The nanobody covered a surface of a DJ-1/PfpI domain-containing protein from Sphaerotilaceae formed by its C-terminal helices and by loops from near its N-terminus. All structures and outcomes here were computed, and none was confirmed by experiment.

Target: MNTPTRTVHLYLFEGFADWEAAYAVAGINTPEFQKTPGDWQVKTVAAAGANLTRSMGGLSVMPDIRLSTLFPDDSELLILPGGAGWDKGEHMEAAKKAQEFLDAGKRVAAICGATAGLARLGVLDDRQHTSNALSYLKGVEEYAGSDRYVDEPVVSDRGLLTAGGMSALDFARAIFETLDIYEPDTLEAWYQLNKTGKSAYFAKMAQAAEGR

Starting nanobody: QVQLQESGGGLVQPGGSLRLSCAASGFTFSTIYMSWVRQAPGEGREWVSYISDLFGLTYYADSVKGRFTIARDNVKNTLYLLMDSLKSDDTAVYYCARMVLVRVSPTGLKRKLVWGQGTQVTVSS

Structure prediction before any mutation:
Amino acid sequence: MNTPTRTVHLYLFEGFADWEAAYAVAGINTPEFQKTPGDWQVKTVAAAGANLTRSMGGLSVMPDIRLSTLFPDDSELLILPGGAGWDKGEHMEAAKKAQEFLDAGKRVAAICGATAGLARLGVLDDRQHTSNALSYLKGVEEYAGSDRYVDEPVVSDRGLLTAGGMSALDFARAIFETLDIYEPDTLEAWYQLNKTGKSAYFAKMAQAAEGR
Amino acid sequence: QVQLQESGGGLVQPGGSLRLSCAASGFTFSTIYMSWVRQAPGEGREWVSYISDLFGLTYYADSVKGRFTIARDNVKNTLYLLMDSLKSDDTAVYYCARMVLVRVSPTGLKRKLVWGQGTQVTVSS
């Protein structure tokens, strides 16, 4: 039995923000326009094991694996979506797993409230990063990274990718670019198609897939 | 083994109409999009229209926009090009093409562009 060779992991928890990673995980699991179709998969991971997890939007999802069984060598990227629990200091096992990934030279992508979880561990203090706003991160007592905050939709530095919660499409584009999942022309057309809805960008995706 | 066969070409006067059909058979994998491509004598290929499999998004080259309509019948596995207000500049061999996803290993997939044999459209007074 054979599986894709490259796996991205999405952290799930009660109340996770459905939309924040949706473009990313859909584009990773959907091979049609990828550079090497079929190489990639997404697996879901949760702290408490294989219990149904309910999203902010009310979707019920069964996680694939337990967070404690996830190791950096098994993964190309750990994605941390937002949700209210980060503001309450929850999900610190996942934040520590993310630090473990970065220490091992692997990648982490954190959006919205997940950036506050990383801030609590000092992960942002010596990296370029972004969030919902600088003032949002300043609400985290442990945060000392203000001089490295960059007011952009998405920021990448040394394997860490961070985004504000309103930047789900930009977040996905940055993930695809970092993992080299799509040809650059295909990725730009994909981004513009999803941003604007204009079918001329679908034609550009088709042209790029044909090598034109 | 994937096969595409065009039909419906012919000789027509300027201002006339034609409907091209493209029947597909032998598919064992998924279609990403379908297209019509034309080639006039001594010229390169021109992609005149696309239709995506997901959502049915359509696109038309400026040269045919408003005059041509791409359509599909997924039950019959057939692609159409409805051509109205034909001009002499539309004279070409018209090919249907499909971009398909083919399994090349247990985990590996590859995009493949599959072409029909073409049908001649001649617009002349």

Residues were numbered sequentially along each chain. The binder's CDR2 lay on the helical face around target F202, CDR3 reached the loop from target P31 to G38, and Y33 of CDR1 spanned both regions. Each design was compared with its parent, the best sequence so far.

S52N+L113Y came out behind in the prediction. In CDR2, asparagine rested against target F202 as serine had. In CDR3, tyrosine kept the contact with target E210 and added a hydrogen bond to it, so the contacts did not explain the loss.

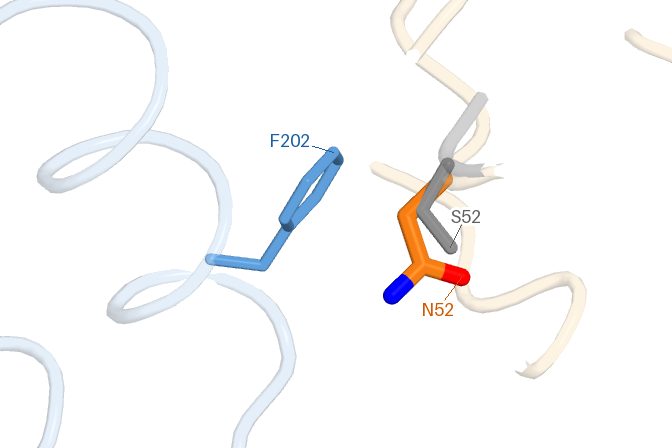
S52N beside target F202, with the old side chain gray, the new one orange and the target blue. Only one of the repeated predictions is pictured each time, with dashes for its possible hydrogen bonds; the text follows the consensus of the predictions, so the two can differ.

Y33H+L113Y was computed to be strongly unfavorable, and the binder could not be placed reliably. Y33 had touched target F33 and F202 while hydrogen bonding to E210 and the A206 backbone. Histidine may have been too short to do the same, although its effect was not isolated.

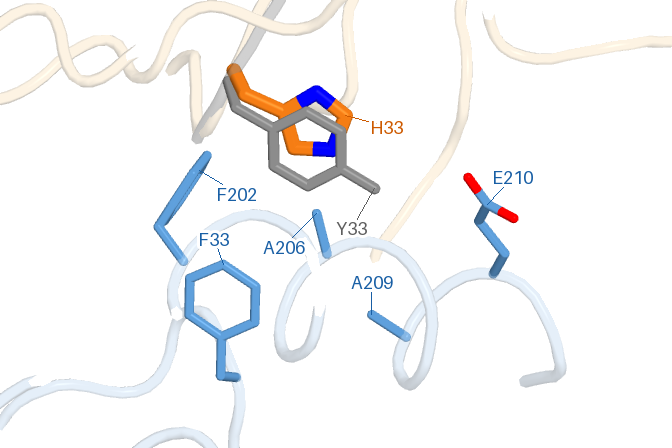
Y33H among target F33, F202, A206 and E210.

Y59F+R111T lowered predicted affinity. Phenylalanine in CDR2 still covered target A200 and A203. In CDR3, however, threonine only grazed target E32, whereas arginine had leaned on F33 and hydrogen bonded to the backbone of E32 and Q34.

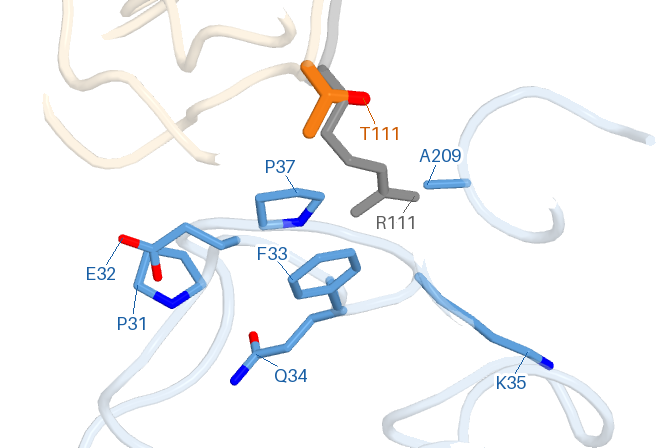
R111T beside target E32, F33 and Q34.

I51H+R111T came out ahead in the prediction and became the parent. Histidine in CDR2 made no lasting target contact, and the hydrogen bonds of R111 were again lost. Binder L109 gave up its backbone bond to target P37, while R103 gained contact with target M1 and G108 a backbone bond to target N2. Since R111T had also appeared in a losing design, its partner substitution seemed to matter, with H51 perhaps acting indirectly.

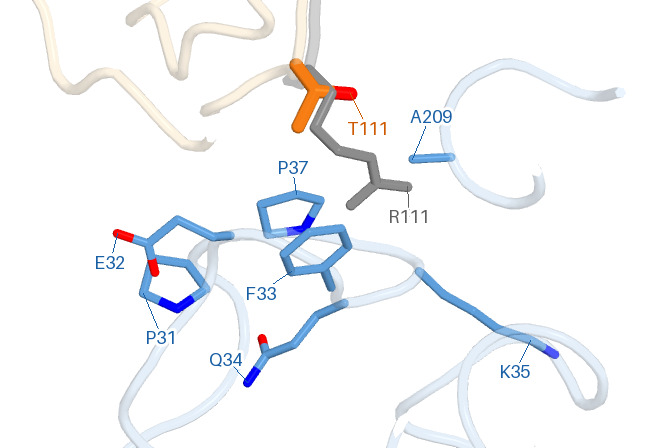
R111T, here paired with I51H, near target E32, F33 and Q34.

With D53W+L57F, predicted affinity was much lower. In CDR2, position 53 had no steady target contact before or after, and phenylalanine met target L193 and F202 as leucine had. CDR3 lost its new contacts with target M1 and N2, possibly because the added bulk altered how the binder sat.

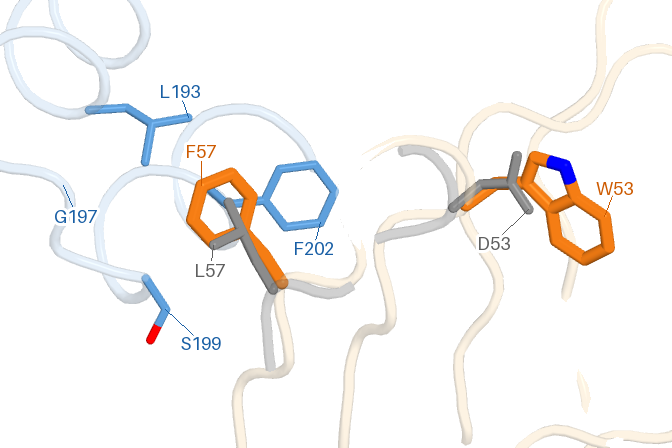
D53W and L57F with target L193, S199 and F202.

T107R+L109T, both in CDR3, was computed to be unfavorable. Position 107 still only brushed the target's N-terminus, and the shorter threonine at 109 kept target P37 but no longer reached N2. The contacts of binder R103 and G108 with that terminus disappeared too.

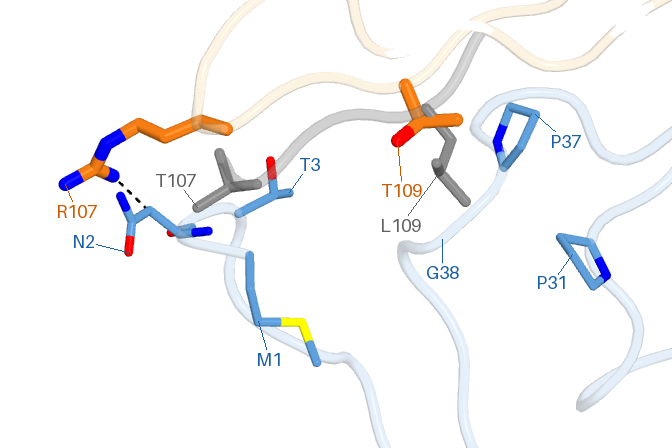
T107R and L109T near target M1, N2, T3 and P37.

S52F alone fell far behind in the prediction, leaving no trustworthy binding orientation. Serine had sat directly against target F202, so there was probably no room for a ring.

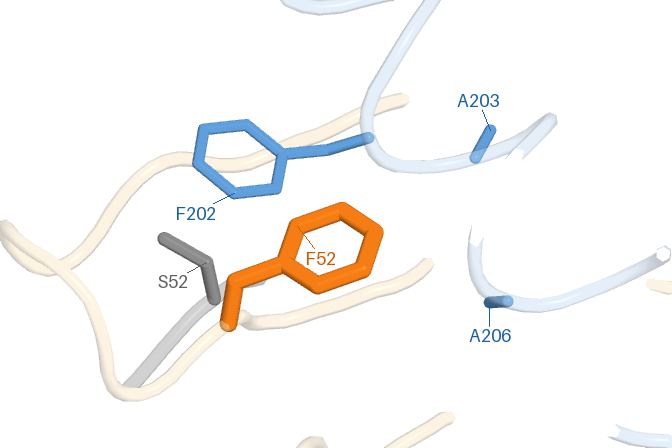
S52F beside target F202, A203 and A206.

Y50K+T107S sharply reduced predicted affinity. Y50 in CDR2 had covered target A203 and A206 and hydrogen bonded to R212. Lysine instead touched target F202 and formed a salt bridge with E210, while binder Y33 and W47 each lost a hydrogen bond. Position 107 stayed peripheral, suggesting that the charge pair was a poor exchange for an aromatic ring on these alanines.

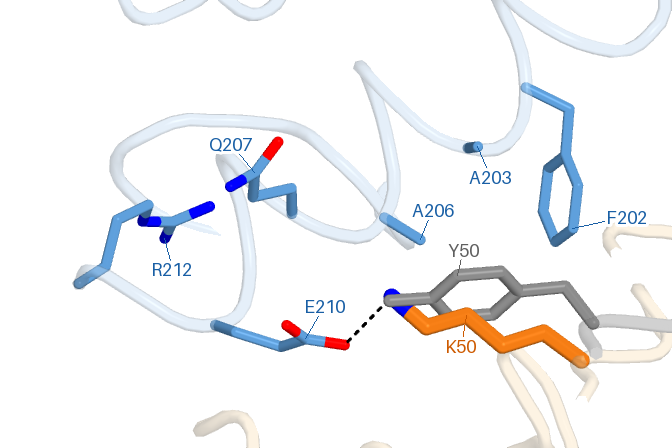
Y50K among target F202, A206, E210 and R212.

Y33L+L113G was computed to be highly unfavorable, and no dependable complex emerged. Leucine lacked the hydroxyl for tyrosine's hydrogen bonds, and glycine had no side chain to lay against target E210. Either loss could have contributed.

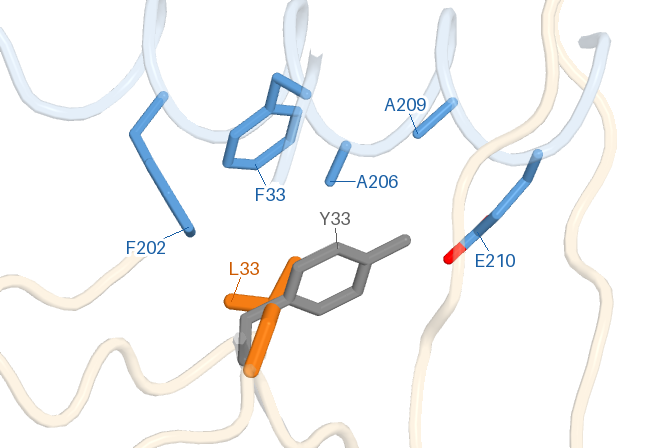
Y33L, overlaid on the parent's pose, with target F33, F202, A206 and E210.

Y33F+Y59H came out behind in the prediction. The ring at 33 stayed against target F202, A206 and E210, but lost its hydrogen bonds and its contact with target F33. Histidine at 59 gained a bond to target S199, while binder Y50 lost its bond to R212. The ring alone seemed to do only part of the job of Y33.

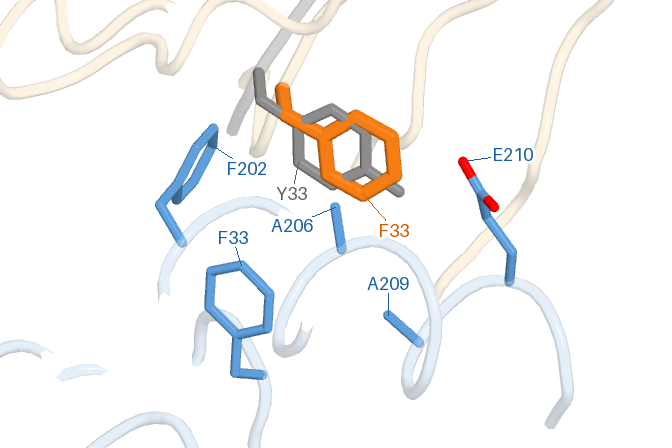
Y33F among target F33, F202, A206 and E210.

For I32V+Y59F, predicted affinity was far lower. Valine in CDR1 still touched target E32 and F33, and phenylalanine still covered A200 and A203. Yet the binder shifted, and Y33 and Y50 lost their hydrogen bonds to target A206 and R212, respectively. Even conservative substitutions could apparently unsettle contacts elsewhere.

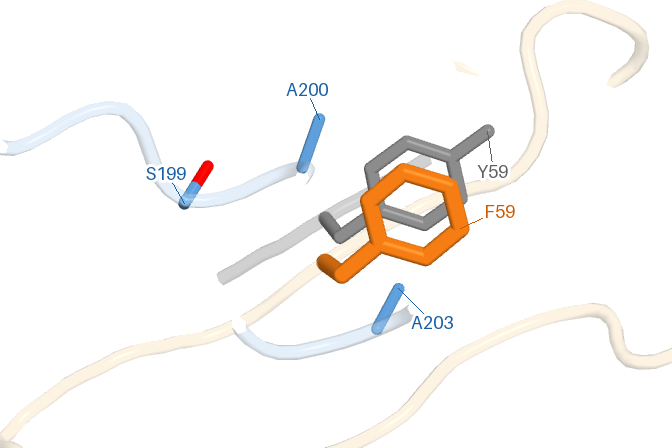
Y59F over target S199, A200 and A203.

Y33N+M99L also trailed far behind in the prediction, with the binder's placement uncertain. M99 in CDR3 had rested on target A209. Branched leucine may have fitted there poorly, but the result resembled the earlier ones with histidine or leucine at 33.

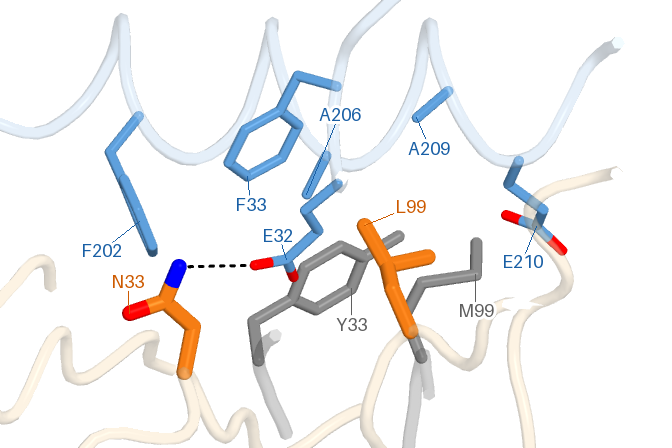
Y33N and M99L near target F33, A206, A209 and E210.

T58N+T111R was computed to be favorable and was carried forward. The restored arginine again hydrogen bonded to the backbone of target E32 and Q34, while position 58 in CDR2 lost its backbone bond to target S199. Binder S30, L54 and F55 gained contacts with target E32, F33 and L193, respectively, although Y33 and W47 each lost a hydrogen bond. Arginine's long reach plausibly helped, but the two effects were not separated.

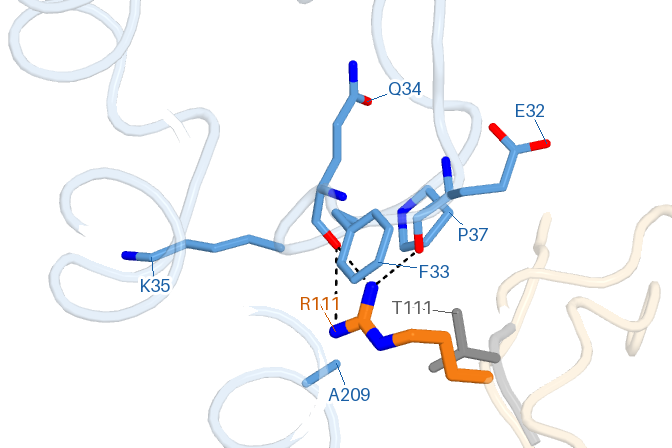
T111R beside target E32, F33 and Q34.

I32F+Y59L gave much lower predicted affinity and no reliable arrangement of the chains. Phenylalanine may have crowded target E32 and F33, while leucine removed a flat ring from target S199, A200 and A203.

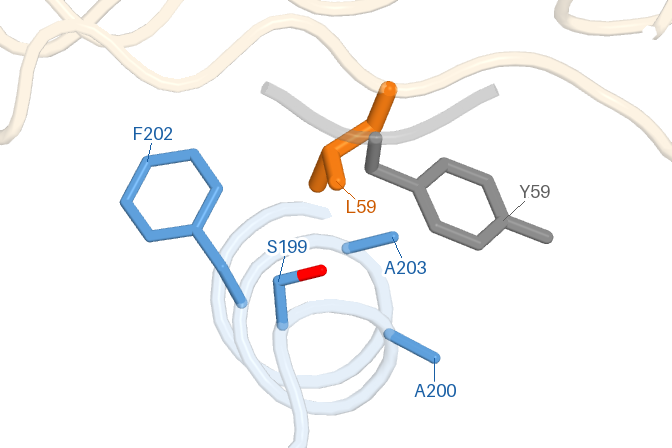
Y59L over target S199, A200 and A203.

L109Q raised predicted affinity and was kept. Glutamine stayed against target P37 but left P31. Binder Y33 and R111 regained contact with target F33, and framework W47 recovered its hydrogen bond to target E210, while S30 lost its bond to target E32. Glutamine showed no new bond of its own, so it may have helped by letting the interface settle differently.

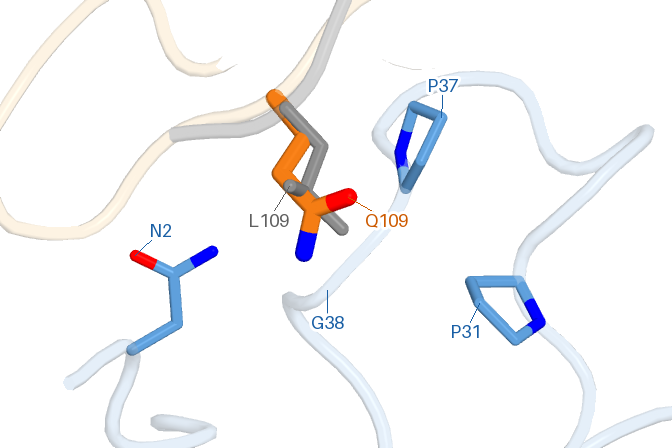
L109Q near target N2, P31, P37 and G38.

The best design overall carried I51H+T58N+L109Q and came out far ahead of the start in the prediction, with a confidently modelled interface.

Final nanobody: QVQLQESGGGLVQPGGSLRLSCAASGFTFSTIYMSWVRQAPGEGREWVSYHSDLFGLNYYADSVKGRFTIARDNVKNTLYLLMDSLKSDDTAVYYCARMVLVRVSPTGQKRKLVWGQGTQVTVSS

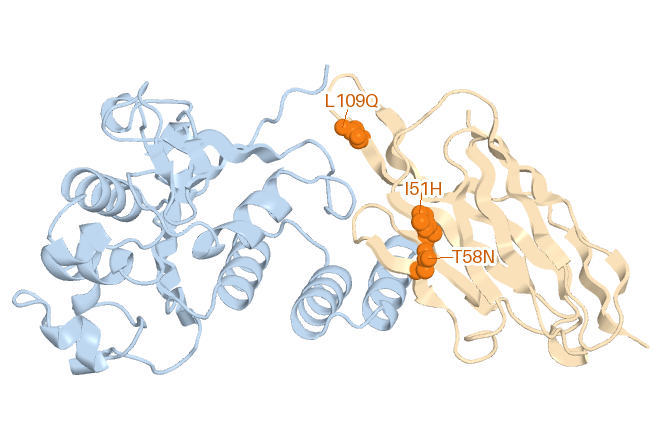
The final complex, with the target pale blue, the binder pale orange and side chains that differ from the start as orange spheres.

Against this target, the predictions favored a binder with tyrosines at 33, 50 and 59, laying rings on the alanine-rich helix, with Y33 and Y50 hydrogen bonding to target A206, E210 and R212. They favored a small residue at 52 beside target F202, and the best model had hydrophobic L54, F55 and L57 covering the patch around target F33, L193 and F202. Along the target's loop, the preferred binder combined I32, a polar Q109 and a backbone-binding R111, although threonine at 111 was tolerated alongside H51. The substitutions to avoid, mostly judged in pairs, were replacements of the three tyrosines and added bulk at 32, 52, 53 or 57. An extra hydrogen bond or salt bridge did not by itself ensure higher predicted affinity.